The target is a bacterial protein of the DUF3842 family. Its binding site spans several helices and nearby loops, where charged side chains lie among hydrophobic ones.

Target sequence: MKVVVIDGQSGRMGQVLIERIRAAALPCEIAAVGTNAIATSAMLKAGADAGATGENPVVVNCRDADVIAGPIGILAADSLLGEVTPAMALAVGQSPARKLLLPVNHCNNVVVGTQSMTLSKLMDEAVELLRAMCPET

The starting design is an 83-residue minibinder that meets this site with five strands and their loops.

Starting sequence: GKYEFKERDYDEDYGVSWYEVYYEEDDDDNYEELTLFKEDGDDEYYAARRWYDKDEDKYKNFTVKLKESEVTEENLEKIMENN

Every complex described here is a computed model, and every outcome is a prediction drawn from it, not a measurement. Each round makes a mutation in the current lead, the best design up to that point.

## Round 1

Q: What does Asn61→Glu do on the binder's fifth strand?

A: It is expected to hurt. Asn61 rests against target Ala46 and Gly47, whereas the glutamate variant cannot be placed on the target with confidence. A charged group may be poorly suited to these small, uncharged neighbours.

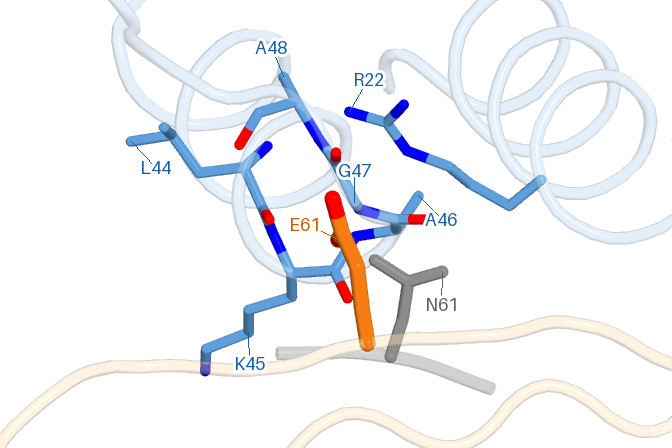
Asn61→Glu overlaid on the earlier pose, with the old side chain gray, the new one orange, and target residues including Ala46 and Gly47 blue. Only one of the repeated predictions is pictured each time, with dashes for its possible hydrogen bonds; the text follows the consensus of the predictions, so the two can differ.

## Round 2

Q: How does Thr63→His, on the same strand, fare?

A: It ranks far lower. Thr63 fits against Glu19 and Ala23 on a target helix, and with histidine no reliable pose emerges. The ring is probably too bulky for that space.

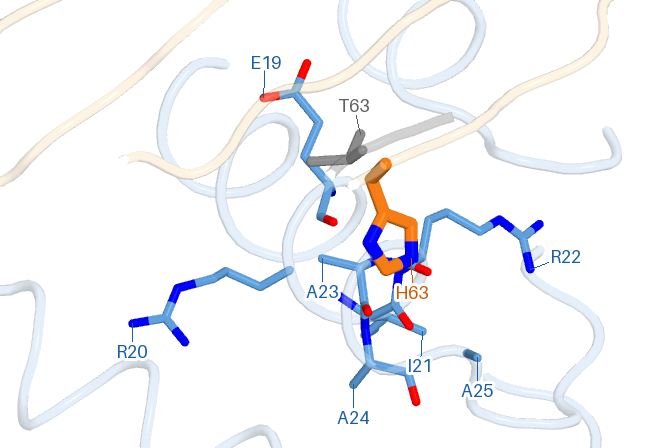
Thr63→His overlaid on the earlier pose, near target Glu19 and Ala23.

## Round 3

Q: Back at binder position 61, what about Asn61→Val?

A: It comes out ahead in the prediction and becomes the current lead. Where asparagine touches target Ala46 and Gly47, valine lies against Glu19 and Arg22. Valine favors strands and may suit the carbon stretches of those long side chains.

The binder also shifts. Its Tyr14 gains a hydrogen bond to the backbone of target Pro103 and contact with Leu119, and its Glu25 forms a salt bridge with target Lys45. In exchange, binder Asp11 and Tyr14 let go of target Arg12.

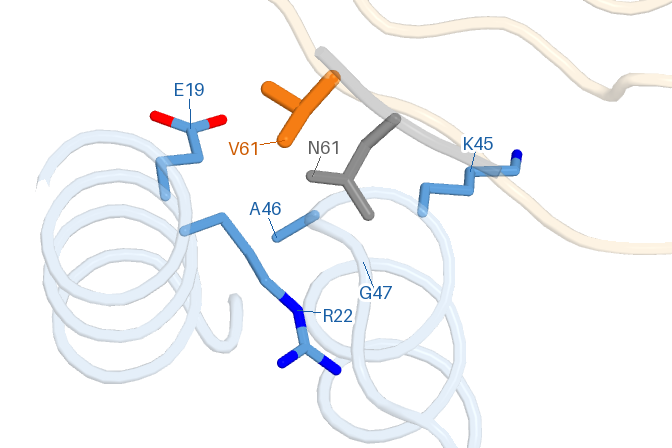
Asn61→Val among target Glu19, Arg22, Ala46 and Gly47.

## Round 4

Q: What follows from Glu39→Phe on the binder's third strand?

A: It is predicted to diminish binding greatly. Glu39 touches target Thr118 and hydrogen-bonds to the backbone of Leu119 and Ser120, as well as the Ser120 side chain. Phenylalanine cannot make these bonds, which likely explains why its placement is uncertain.

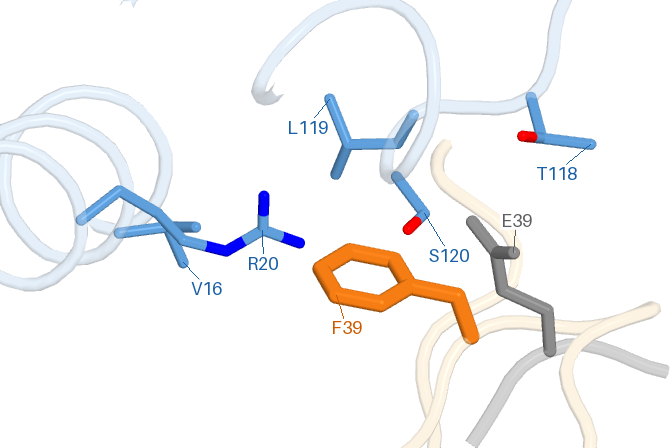
Glu39→Phe near target Thr118, Leu119 and Ser120.

## Round 5

Q: How does Trp18→Glu, on the binder's second strand, compare?

A: It is far inferior by the score. Tryptophan spreads across target Arg12, Val16 and Leu119, while glutamate offers only a salt bridge to Arg12. The charge pair apparently cannot replace a broad ring covering hydrophobic surface.

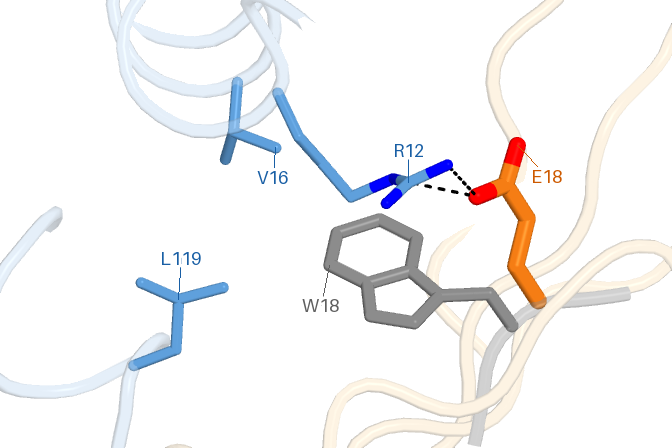
Trp18→Glu with target Arg12, Val16 and Leu119.

## Round 6

Q: What happens with Glu25→Val, further along that strand?

A: The variant falls far behind in the prediction. The salt bridge to target Lys45 disappears, and valine finds no lasting contact. Binder Glu39 also moves its packing from target Thr118 to Ser120, but the missing charge pair seems the likelier cause.

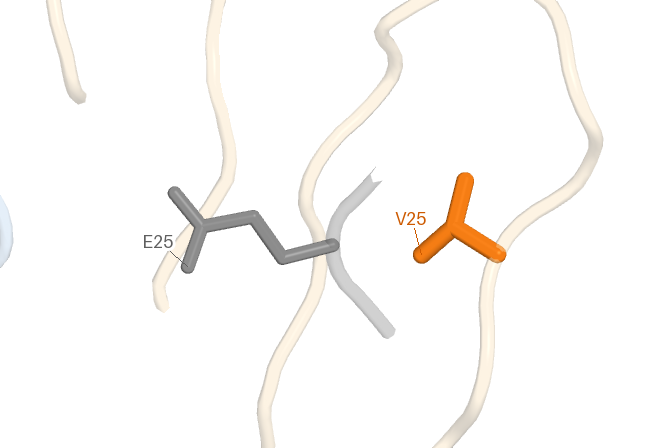
Glu25→Val, with the earlier binder overlaid on the new pose and no target residue close enough to draw.

## Round 7

Q: And Glu25→Asp, at the same binder position?

A: It ranks lower. Aspartate keeps the negative charge but loses the salt bridge to target Lys45, while binder Glu39 adds packing against target Ser120. Aspartate is one carbon shorter, so reach appears to matter along with charge.

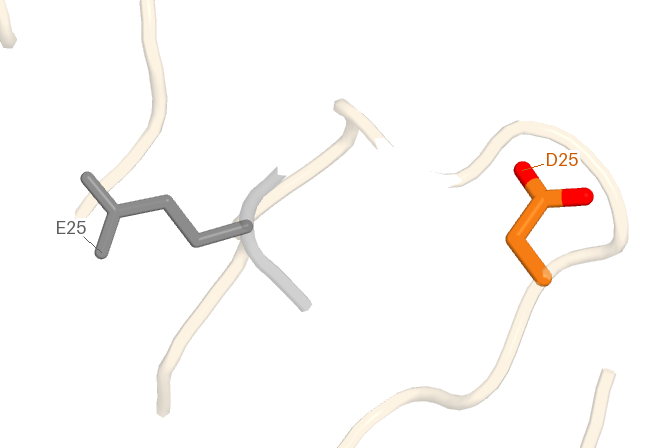
Glu25→Asp, with the earlier binder overlaid on the new pose and no target residue within drawing range.

## Round 8

Q: What is the effect of Lys65→Phe on the binder's fifth strand?

A: It is predicted to boost binding, and it joins Val61 in the current lead. Lysine has no stable partner on the target, whereas phenylalanine settles against target Arg20. An aromatic ring suits an arginine side chain, and removing a positive charge nearby may also ease repulsion.

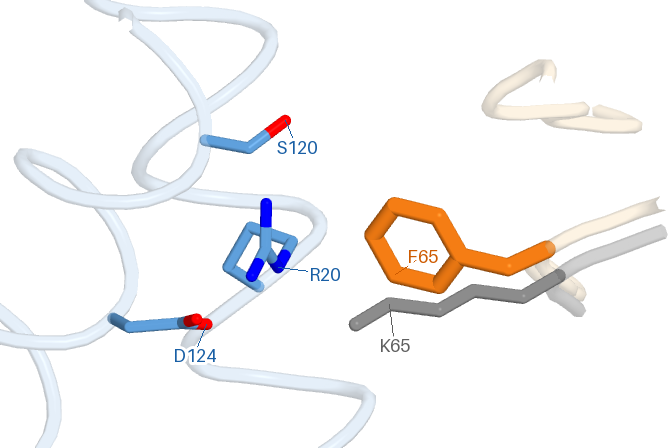
Lys65→Phe with target Arg20, Ser120 and Asp124.

## Round 9

Q: How does the binder respond to Glu39→Arg?

A: This mutation is expected to hurt. Glutamate's hydrogen bonds to target Thr118 and Ser120 give way to a bond from arginine to the backbone of target Met117, and the pose moves. Binder Tyr14 leaves target Pro103, Leu119 and Leu122 for Asp7. New contacts from binder Asp11 to target Ser10 and from binder Asp42 to target Thr118 seem not to compensate.

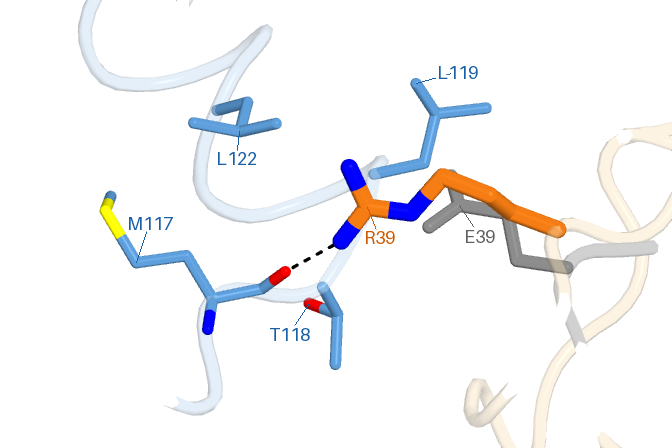
Glu39→Arg near target Met117, Thr118 and Leu119, with the earlier binder overlaid on the new pose.

## Round 10

Q: What does Asp9→Glu do on the binder's first strand?

A: It comes out behind in the prediction. Both acids form a salt bridge with target Arg12, but only aspartate also nestles against it. The longer side chain may displace the binder: in the shifted pose its Tyr14 loses target Pro103 and Leu122, and its Val16 loses target Leu119.

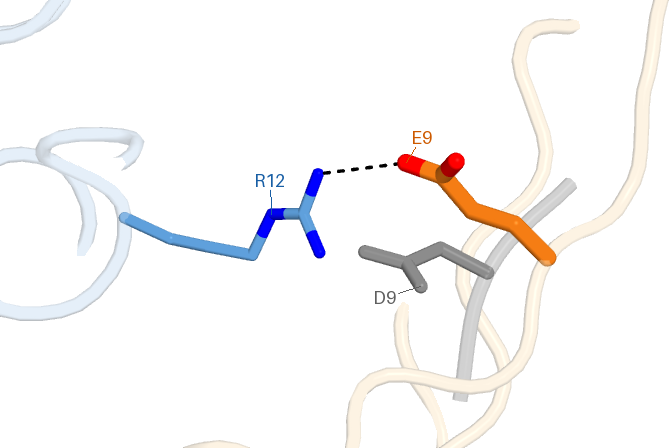
Asp9→Glu beside target Arg12.

## Round 11

Q: What about Arg8→Ile, at the neighbouring binder position?

A: It is superior by the score and is carried into the current lead. Arginine makes no persistent target contact, isoleucine only grazes target Arg12, and binder Tyr14 loses contact with target Leu119. The contacts therefore do not explain the gain. Isoleucine might steady the strand or relieve repulsion from target Arg12.

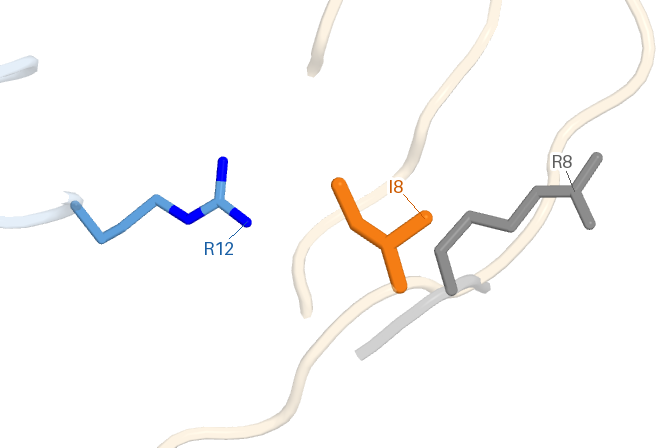
Arg8→Ile beside target Arg12.

## Round 12

Q: How does Asp13→Gln, in a binder loop, fare?

A: It ranks about level, so the current lead stays. Aspartate just brushes target Asn105 and His106. Glutamine leans on His106 and hydrogen-bonds to it and to the backbone of target Pro103. Meanwhile binder Glu39 loses its bond to the backbone of target Leu119, which may offset those gains.

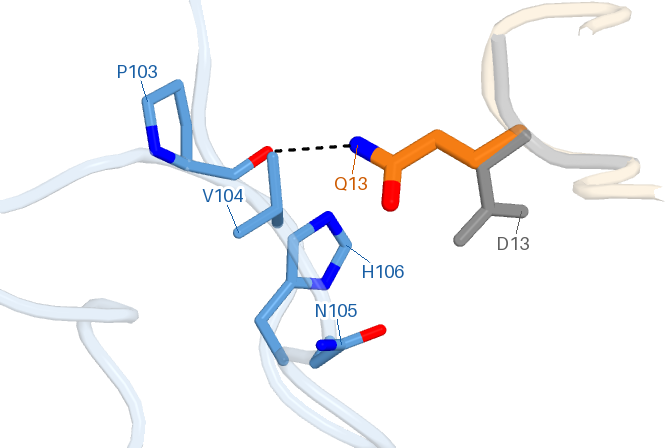
Asp13→Gln with target Pro103, Val104, Asn105 and His106.

## Round 13

Q: What comes of Arg50→Gln on the binder's fourth strand?

A: It is expected to hurt badly. Arg50 forms a salt bridge with target Glu19 and lies along Gln15 and Lys45. With the shorter, neutral glutamine, the model gives no dependable pose, suggesting that arginine's charge and length help position the binder.

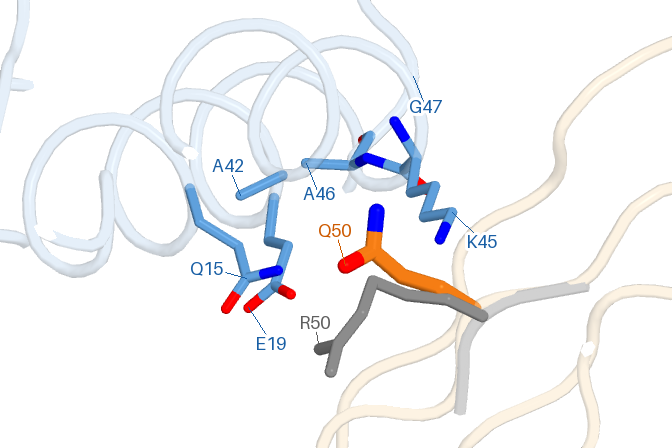
Arg50→Gln overlaid on the earlier pose, near target Gln15, Glu19 and Lys45.

## Round 14

Q: Where does Tyr23→Gln, on the binder's second strand, rank?

A: It comes out roughly even and is not kept. Tyrosine only skims target Lys45, and glutamine holds no regular contact. Although binder Arg50 slips off target Gln15, the ring seems to contribute little.

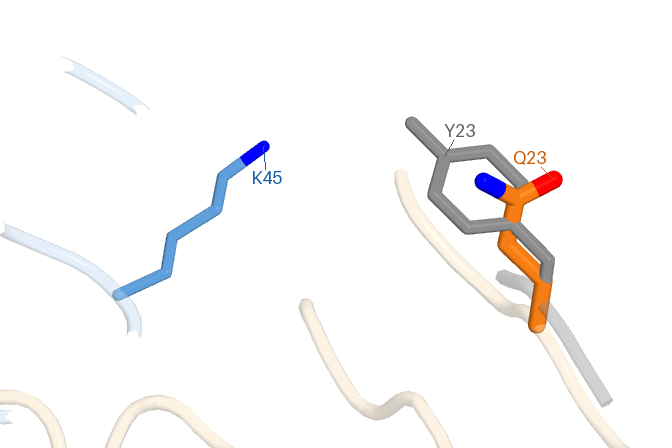
Tyr23→Gln near target Lys45.

## Round 15

Q: What happens with Arg50→Thr in the binder?

A: Predicted binding diminishes. Threonine still touches target Lys45 but gives up Gln15 and the salt bridge to Glu19, while binder Tyr14 regains target Leu119. As with glutamine, the lost charge pair is a likely cause. Threonine's preference for strands may explain its smaller penalty.

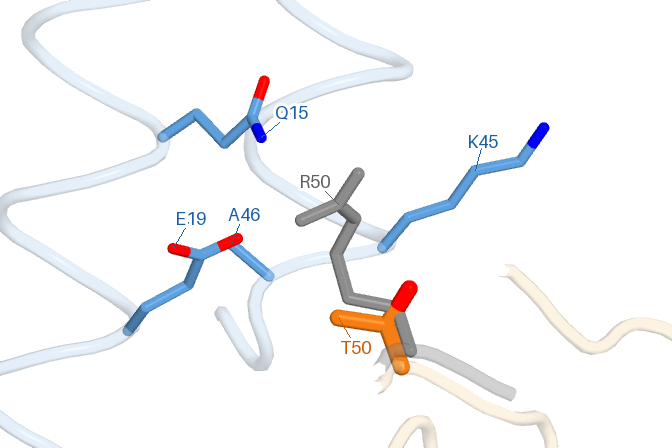
Arg50→Thr with target Gln15, Glu19, Lys45 and Ala46.

## Round 16

Q: How does Glu39→Lys in the binder compare?

A: It ranks far lower. Lysine bonds to the backbone of target Met117 and touches Leu119, but glutamate's hydrogen bonds to target Thr118, Leu119 and Ser120 are gone. As the pose shifts, binder Tyr14 trades target Pro103 and Leu122 for Met13, and binder Val16 loses target Leu119. Binder Asp42 moves onto target Thr118 and Leu119, a further hint that this spot prefers an acid.

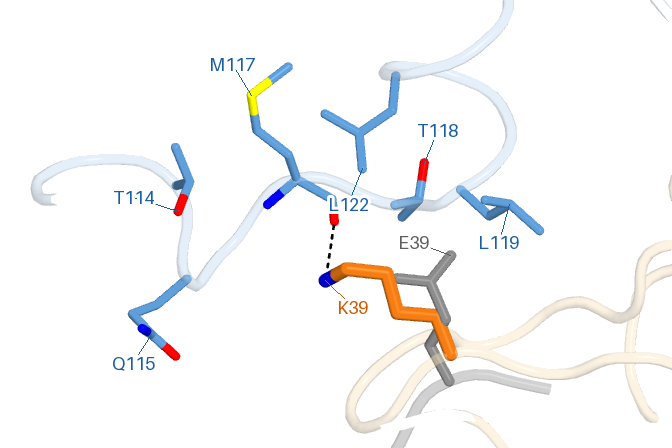
Glu39→Lys near target Met117, Thr118 and Leu119, with the earlier binder overlaid on the new pose.

## The resulting design

The best design carries Arg8→Ile/Asn61→Val/Lys65→Phe. It ranks far higher than the start, and its interface is predicted with confidence.

Final sequence: GKYEFKEIDYDEDYGVSWYEVYYEEDDDDNYEELTLFKEDGDDEYYAARRWYDKDEDKYKVFTVFLKESEVTEENLEKIMENN

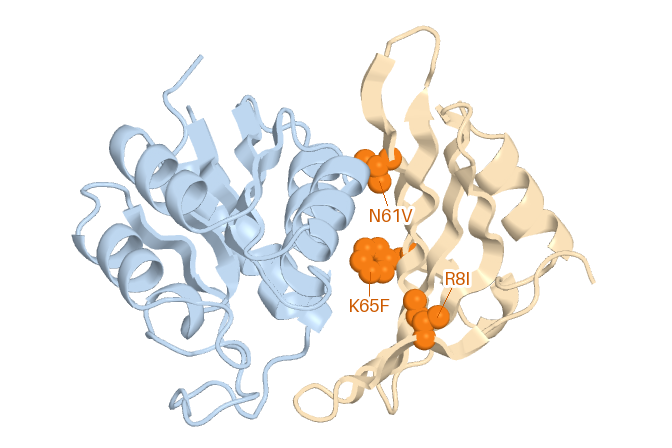
The whole final complex, with the target pale blue, the binder pale orange, and binder Ile8, Val61 and Phe65 as orange spheres.

The predictions favor a binder that covers the target's hydrophobic patch with rings and nonpolar side chains. Binder Trp18 and Phe37 lie over target Val16 and Leu119, with the binder's own Val16 also on Leu119. Binder Tyr14 reaches target Leu122 and bonds to the Pro103 backbone.

Around this patch, they favor charged side chains of the right sign and length. Binder Glu39 hydrogen-bonds to target Thr118, Leu119 and Ser120 at the start of a helix, where exposed backbone amides typically welcome an acid. Binder Arg50 pairs with target Glu19, and binder Glu25 with target Lys45.

The target's long charged side chains also serve as packing surfaces. The models favor binder Val61 against target Glu19 and Arg22, and binder Phe65 against target Arg20. Binder Tyr46 also rests on that arginine, and binder Tyr31 and Tyr59 on target Lys45, though no round tests them. Isoleucine is preferred to arginine at binder position 8 for less clear reasons.

Within the binder, the predictions argue against a positive charge or phenylalanine at 39, an acid at 18 or 61, a shorter side chain at 25, a shorter neutral one at 50, a longer acid at 9, and a bulky histidine at 63.